# Minibinder mutations at the interface with toxin RelE

The target was the toxin RelE: MRVISVATLRDYWEANPPAEQPLKAWYDEAKAATWKSPQDIKNAYRNASFIANNRVVFNIKGNDYRLIVAVAYRVGIVYVKFIGTHAEYDQIDAATIEVD

The starting design was a 93-residue minibinder: NNYDNLSELEQNKIESKILVAVLKDLERKIKRPKIRAAIRRQIAIGQGYAPDKDGYPLYKVKASEEEEIKILKKMQKEVGELLDELAKAGLLQ

Predicted structure:
């Protein structure tokens, strides 16, 4: 998949060092993957949540972080919409949050 | 898995909305006029318009379902090419 963008993830893990290795691992897996449907993501990430607007919520480093993406399966794009702690995630609307 | 149950037109539409959102974010960040015009062109197409030479919406396209699928697939391919060019130029971050 093309991940838009790694800069969003990098800005986060530079400010939150414990997230660096888990997010790099997710990024490397997503970049190498060819997810053609939600089922391909569910096979790779059993605990991923599928929500409105073609968005997926990943648990990163167990329950520590939430990563929200929008997925365009036909074109192979993963658009990063949010990265934060589970506490920060509880304060936002996952279906509608936008990147600054 | 609701995506797999969508029609081909609906799948192309929801994905084109995602691409339009990506392009709008890039338009805000990129200052180069020629690149901004190329971005505007694809935004207009993804929203159902024919663009003018500068990428502004000229008129709403009336198309059959089959024609709309072809338009959106072409837009998606061209957006992929644009993103490749931006990445090579260091502008995609």
């Amino acid at each position: 998949m093309r991940v838009i963008s790694v800069a969003t993830l990098r800005d986060y893990w530079e400010a939150n060092p414990p997230a660096e290795q888990p997010l790099k691992a997710w990024y490397d897996e997503a970049k190498a993957a060819t997810w053609k449907s939600p089922q391909d993501i569910k096979n790779a990430y059993r605990n991923a949540s599928f929500i409105a607007n073609n968005r997926v919520v990943f648990n990163i480093k167990g329950n520590d972080y939430r990563l929200i993406v929008a997925v365009a399966y036909r074109v192979g794009i993963v658009y990063v919409k949010f990265i934060g702690t589970h506490a920060e995630y509880d304060q936002i609307d996952a279906a509608t949050i936008e990147v600054d | 898995n609701n995506y797999d149950n969508l029609s081909e037109l609906e799948q192309n539409k929801i994905e084109s909305k995602i691409l339009v959102a990506v392009l709008k974010d890039l338009e805000r960040k990129i200052k180069r006029p020629k690149i901004r015009a190329a971005i505007r062109r694809q935004i207009a197409i993804g929203q159902g318009y024919a663009p003018d030479k500068d990428g502004y919406p000229l008129y709403k396209v009336k198309a059959s379902e089959e024609e709309e699928i072809k338009i959106l697939k072409k837009m998606q391919k061209e957006v992929g090419e644009l993103l490749d060019e931006l990445a090579k130029a260091g502008l995609l971050q």

Both the structures and the effects of each sequence change were inferred by computation, not measured.

## Helix 1 against the target's strands and loops

With D25I, the target was predicted to be held far more weakly than by the starting design, the first incumbent. Asp25, in the binder's helix 1, had hydrogen-bonded to Tyr79 on a target strand. An isoleucine side chain cannot make that bond, which may be why the mutant had no reliable placement.

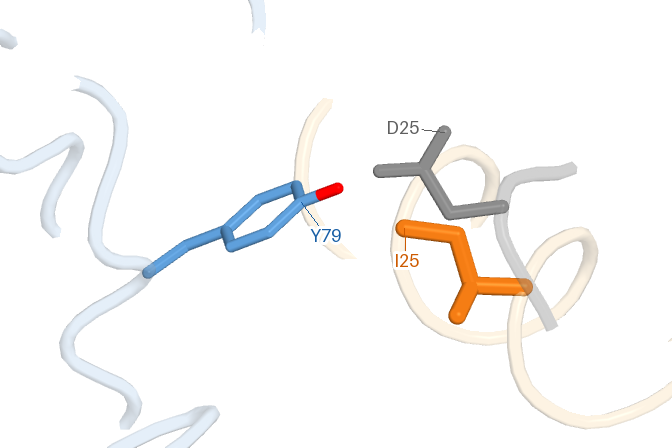
D25I beside Tyr79, with the old side chain gray, the new one orange and target residues blue. The close-ups each come from a single predicted structure, whose polar contacts are dashed; the text goes by what most predictions agree on, which may be fewer bonds.

Versus the incumbent, Y3L+I14Y was predicted to be much the weaker binder. The binder's loop residue Tyr3 had rested against target Pro38, Asn54 and Tyr73, and its helical Ile14 against target Asn53 and Asn54. One mutation removed a ring and the other added one, and either could have caused the uncertain docking.

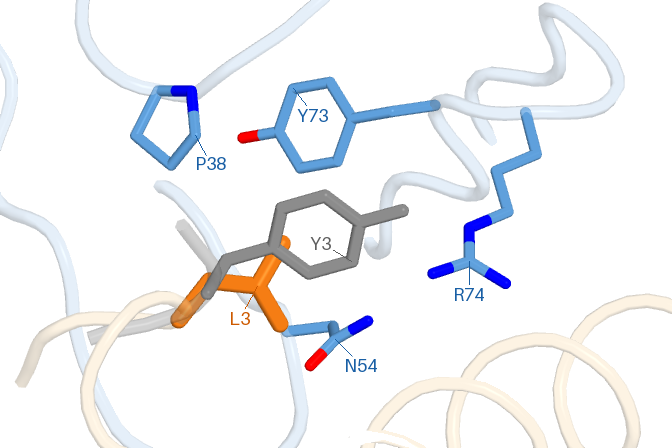
Y3L with target Pro38, Asn54, Tyr73 and Arg74.

The I18Y mutant lost much of its computed affinity. Ile18, midway along helix 1, had lain against the target's strand residues Ala70, Val71, Ala72 and Tyr79. No convincing complex formed, perhaps because tyrosine was too bulky for this largely nonpolar patch.

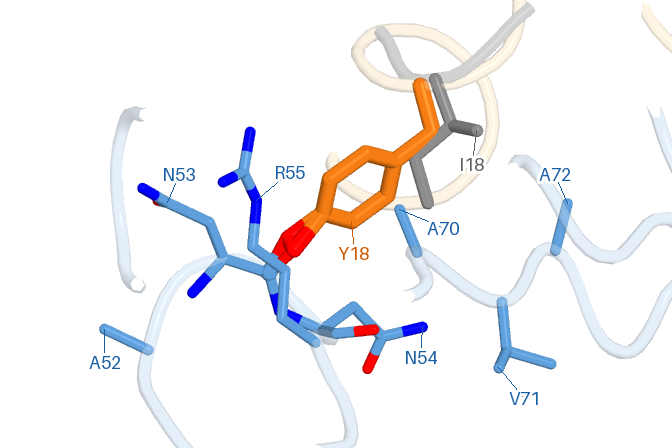
I18Y with target Asn53, Asn54, Ala70, Val71 and Ala72.

Given E15Q, the mutant was expected to fall far short of the incumbent. The binder's Glu15 had fitted against target Ala72, Tyr73 and Arg74, hydrogen-bonding to the backbone of the last two. Glutamine is similar in size but uncharged, and the mutant's failure to settle suggested that a carboxylate suited those backbone groups better than an amide.

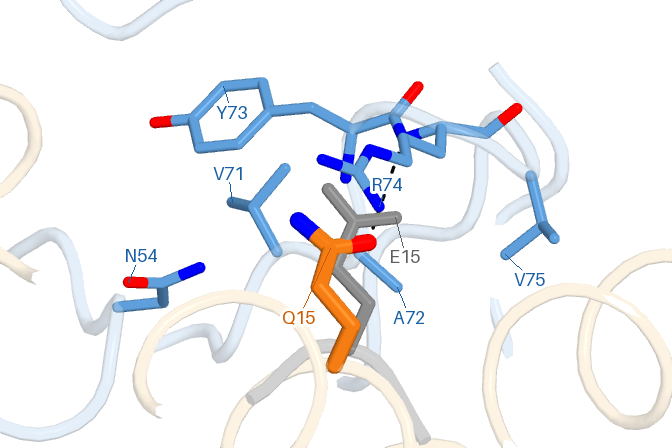
E15Q with target Asn54 and Val71 through Val75.

The sequence containing I18Y+D25E bound far more loosely in the prediction, with no dependable pose. Glutamate kept the charge facing target Tyr79 but lengthened the side chain. Since I18Y alone had already done comparable harm, the effect of D25E could not be read.

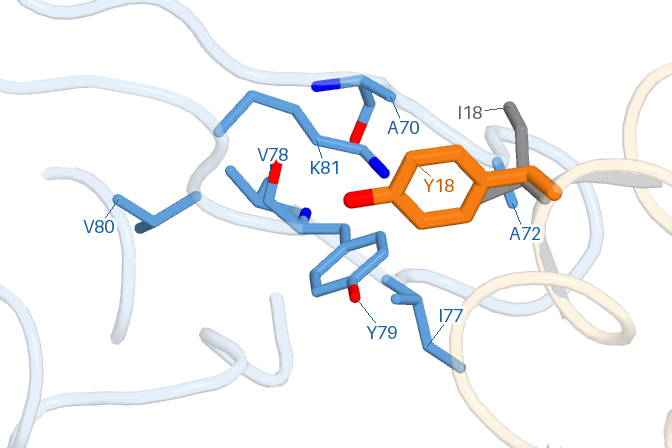
I18Y, with the mutant laid onto the incumbent's pose, near target Ala70, Ala72 and Ile77 through Lys81.

## Around the target's Arg74 and Val75

E15V+Q76H left the modelled binder holding the target less tightly. Its Val15 touched target Val75 but could not replace glutamate's backbone bonds, while His76 in helix 3 only grazed Val75, where Gln76 had made firm contact. Binder Tyr3 also lost target Pro38 and Tyr73. Either mutation could have contributed.

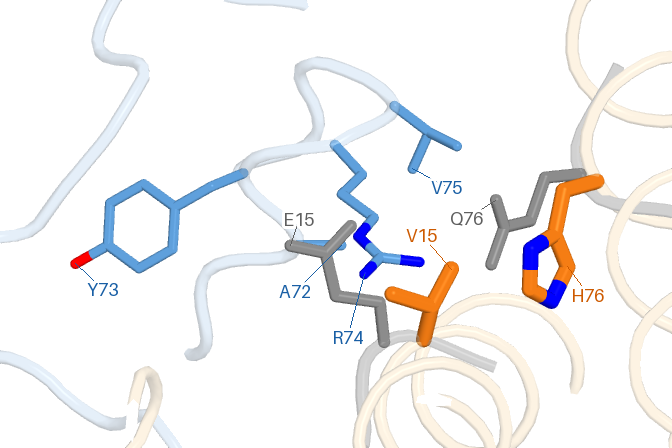
E15V+Q76H with target Ala72, Tyr73, Arg74 and Val75.

With E15L+A21G, the predicted hold on the target was far weaker, and the binder's position was uncertain. Leucine removed the carboxylate at position 15. Glycine removed the methyl group with which binder Ala21 had met target Tyr79, and it also tends to loosen helices, so both were plausible causes.

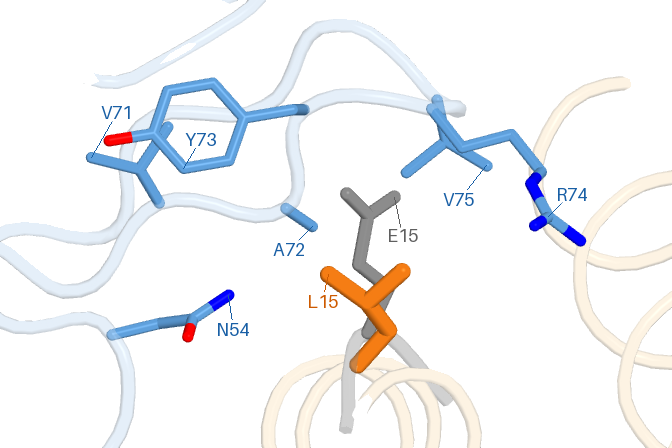
E15L with target Asn54 and Val71 through Val75.

Compared with the incumbent, E15K was computed to be the weaker binder. Lys15 touched target Val75 without the backbone bonds, and the pose shifted. Binder Val22 gained target Ile77, but binder Gln11 lost its hydrogen bond to target Arg74. Placing a positive charge near that arginine may have driven the rearrangement.

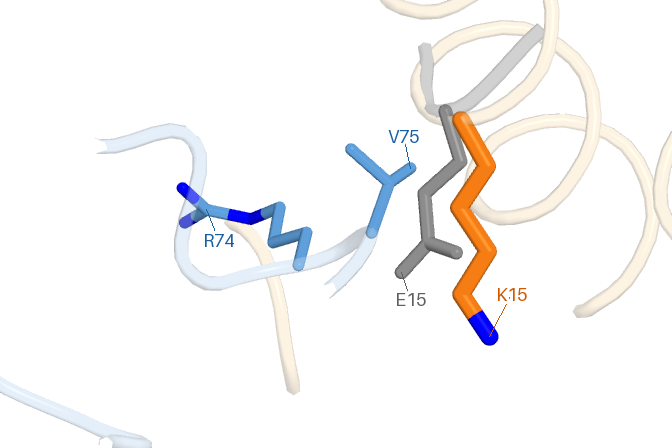
E15K, with the old binder laid onto the new pose, near target Arg74 and Val75.

The E8N mutant lost predicted affinity. Glu8, early in helix 1, had only brushed target Arg74, whereas Asn8 hydrogen-bonded to it. The contacts therefore did not explain the loss, although removing a negative charge may have weakened longer-range attraction to the arginine.

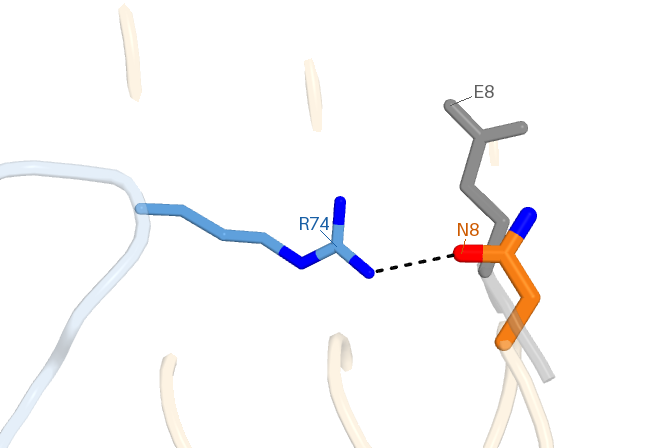
E8N beside target Arg74.

## Along the face of helix 1

Given I14F+A21I, binding was expected to fall well below the incumbent's. Both mutations enlarged binder side chains already touching the target, Ile14 at Asn53 and Asn54, and Ala21 at Tyr79. Crowding at either site could explain why no credible arrangement emerged.

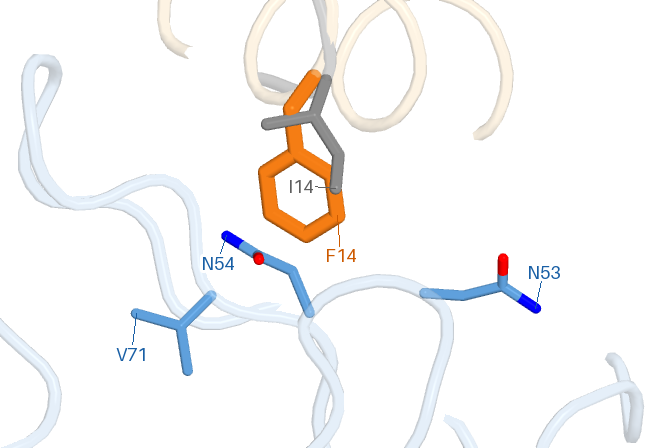
I14F, with the mutant laid onto the incumbent's pose, near target Asn53, Asn54 and Val71.

The sequence containing Q11I+V22W was modelled as binding far more loosely, without a settled position. Isoleucine removed the binder amide that had hydrogen-bonded to target Arg74. Tryptophan put a large double ring where the compact Val22 had fitted against target Ile4 and Tyr79. Lost bonding, excess bulk or both may have been responsible.

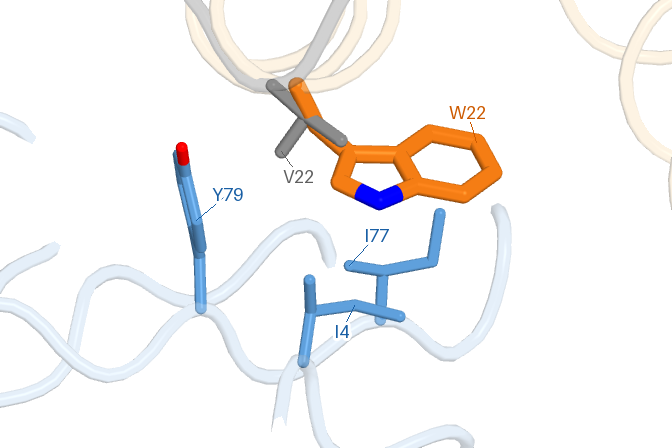
V22W with target Ile4, Ile77 and Tyr79.

Q11D+E15W left the binder with a much looser predicted grip and no trustworthy pose. Aspartate might attract target Arg74, but it has less reach than the glutamine it replaced. Tryptophan, meanwhile, offered bulk where binder Glu15 had accepted hydrogen bonds from the target's backbone.

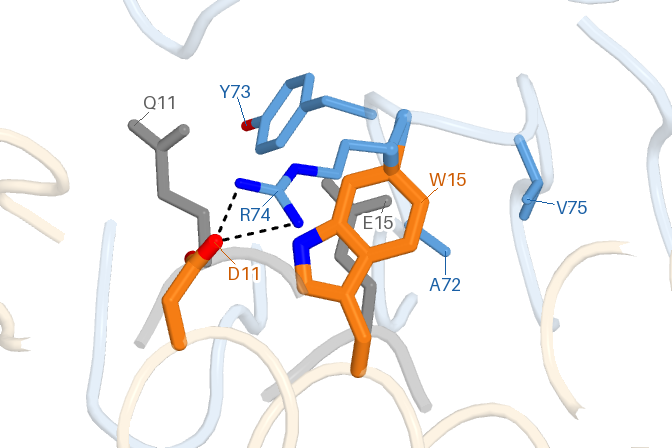
Q11D+E15W with target Ala72, Tyr73, Arg74 and Val75.

With E15I+D25I, the target was expected to be held far more weakly. The pair stripped helix 1 of the groups that had bonded to target Tyr79 and the Tyr73–Arg74 backbone, and docking became unreliable. D25I alone had been very damaging, so little could be concluded about E15I.

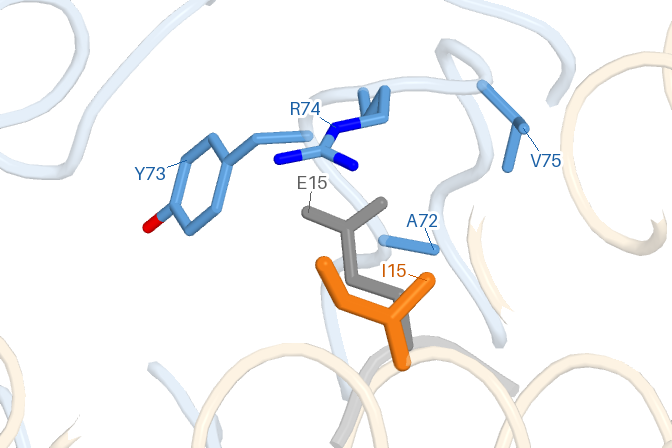
E15I with target Ala72, Tyr73, Arg74 and Val75.

Versus the incumbent, A21K+K29E was the weaker binder in the prediction. Its Lys21 formed a salt bridge with target Glu98 but also approached the positively charged target Lys81, while position 29 had no lasting target contact before or after. The pose shifted: binder Glu8 and Asn12 gained bonds to target Arg74, Gln11 lost its own, and Ile18 left target Val71. The new bonds apparently did not repay the costs.

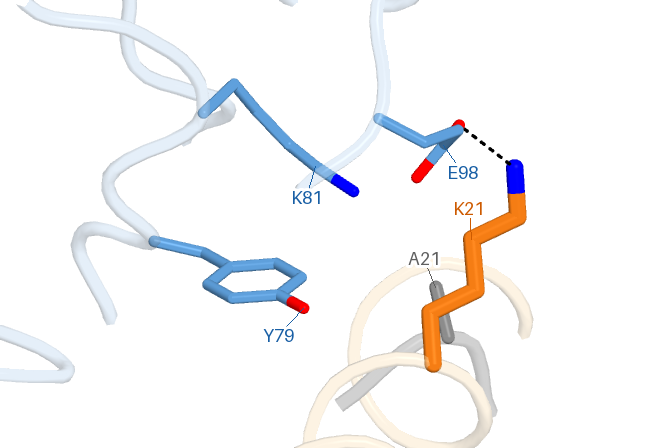
A21K with target Tyr79, Lys81 and Glu98.

The Q11P+E15V mutant suffered a large loss of computed affinity and could not be placed with confidence. Both of the original binder residues had hydrogen-bonded to target Arg74, and neither new side chain could. Proline may also have distorted helix 1.

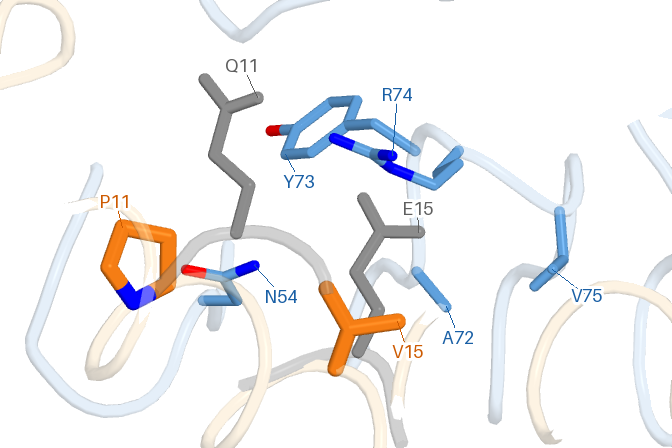
Q11P+E15V with target Asn54 and Ala72 through Val75.

## Helix 1 and the C-terminal loop

Given E15T+L92I, the mutant was expected to surpass the incumbent, and both mutations were carried forward. Binder Thr15 lay against target Arg74 and Val75 without glutamate's backbone bonds. Ile92, in the C-terminal loop, just reached target Arg2, whereas Leu92 had made no persistent contact. Binder Leu19 lost target Ile77. These contacts did not readily explain the gain, and neither mutation was tested alone.

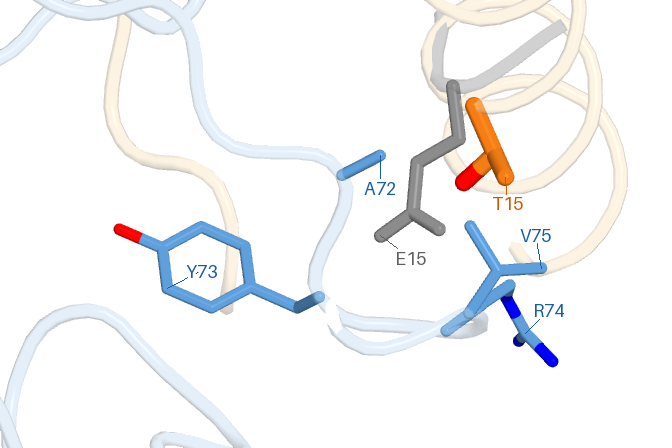
E15T with target Ala72, Tyr73, Arg74 and Val75.

The sequence containing I18S was predicted to bind far more loosely than the new incumbent, with no clear docking position. A small polar serine probably could not cover target Ala70, Val71 and Ala72 as Ile18 had. Together with I18Y, this pointed to a need for a medium-sized hydrophobic side chain.

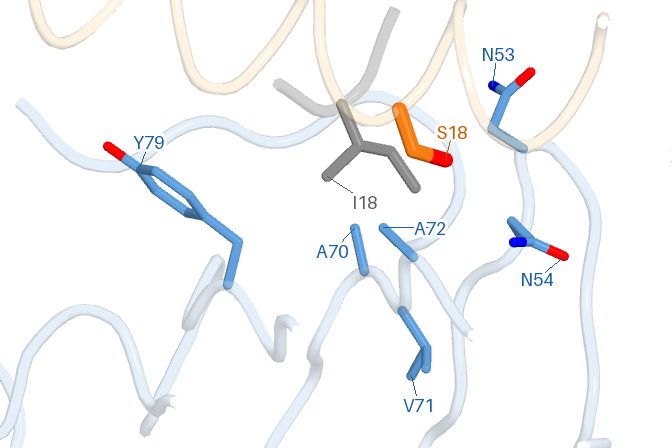
I18S with target Asn53, Asn54, Ala70, Val71, Ala72 and Tyr79.

N12L left the modelled binder holding the target more tightly, and this mutant became the incumbent. Position 12 in helix 1 leaned on target Arg74 both before and after, so no new partner accounted for the gain. Leucine may have better matched the nonpolar stretch of the arginine side chain.

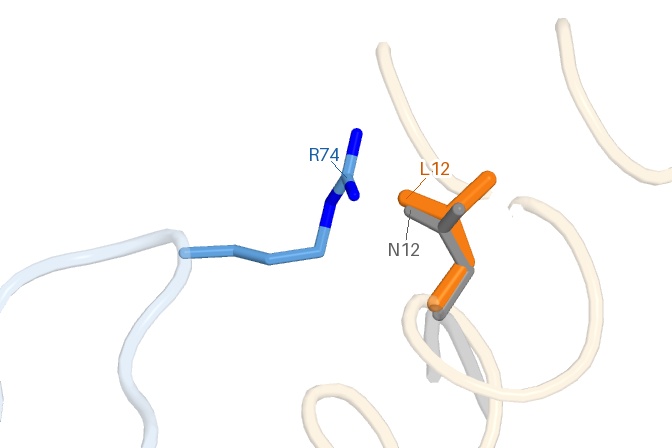
N12L beside target Arg74.

With T15E+D25Y, the target was predicted to be held more tightly, and both mutations were kept. The restored binder Glu15 regained its bonds to the target's Tyr73–Arg74 backbone and added one to Asn54. Binder Asp25 had by now only skimmed target Tyr79, whereas Tyr25 spread over Ile4, Ser5 and Tyr79 and hydrogen-bonded to Ser5. Unlike isoleucine, tyrosine offered both a broad surface and a polar tip. Elsewhere, binder Leu83 gained target Ile77, while binder Ile18 lost target Val71 and Ala72. The credit could not be divided between the two mutations.

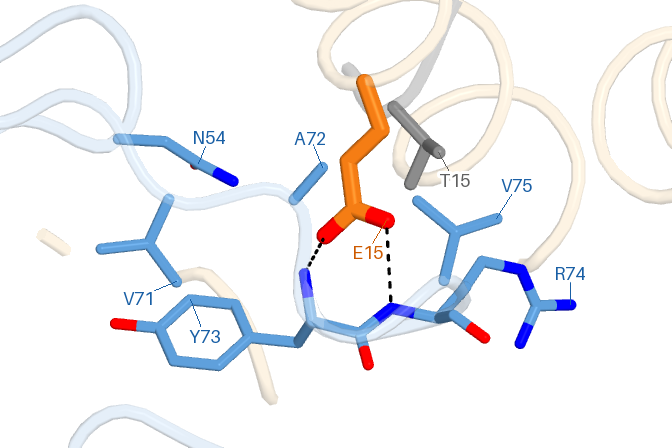
T15E with target Asn54 and Val71 through Val75.

## The whole interface

The best design differed from the start by N12L+D25Y+L92I and was predicted to bind far better, through a confidently modelled interface.

Its sequence was: NNYDNLSELEQLKIESKILVAVLKYLERKIKRPKIRAAIRRQIAIGQGYAPDKDGYPLYKVKASEEEEIKILKKMQKEVGELLDELAKAGLIQ

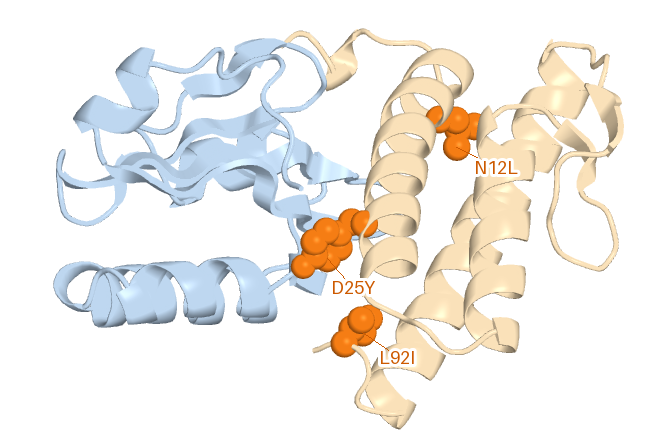
The final complex, with the target pale blue, the binder pale orange and the side chains that differ from the start as orange spheres.

The predictions favored a binder whose helix 1 ran from the target's Arg74 loop across the neighbouring strands. At the loop, they favored an acidic Glu8 and a hydrophobic Leu12 beside the arginine, with Glu15 bonding to the target's backbone, although threonine at 15 also appeared in an improved pair. Over the strands, the best design kept the aliphatic Ile18, the small Ala21 and the compact Val22, followed by a tyrosine at 25 that could both cover surface and hydrogen-bond. Binder Tyr3 and Ile14 met target Asn54, while helix 3 supplied Gln76 against target Val75, and Leu83 and the salt-bridging Asp84 against target Arg2.

The predictions disfavored tyrosine or serine at binder position 18, glutamine or lysine at 15, asparagine at 8 and isoleucine at 25. Larger side chains at 14, 21 and 22, and hydrophobic ones at 15, also looked worth avoiding, though that evidence came only from paired mutations.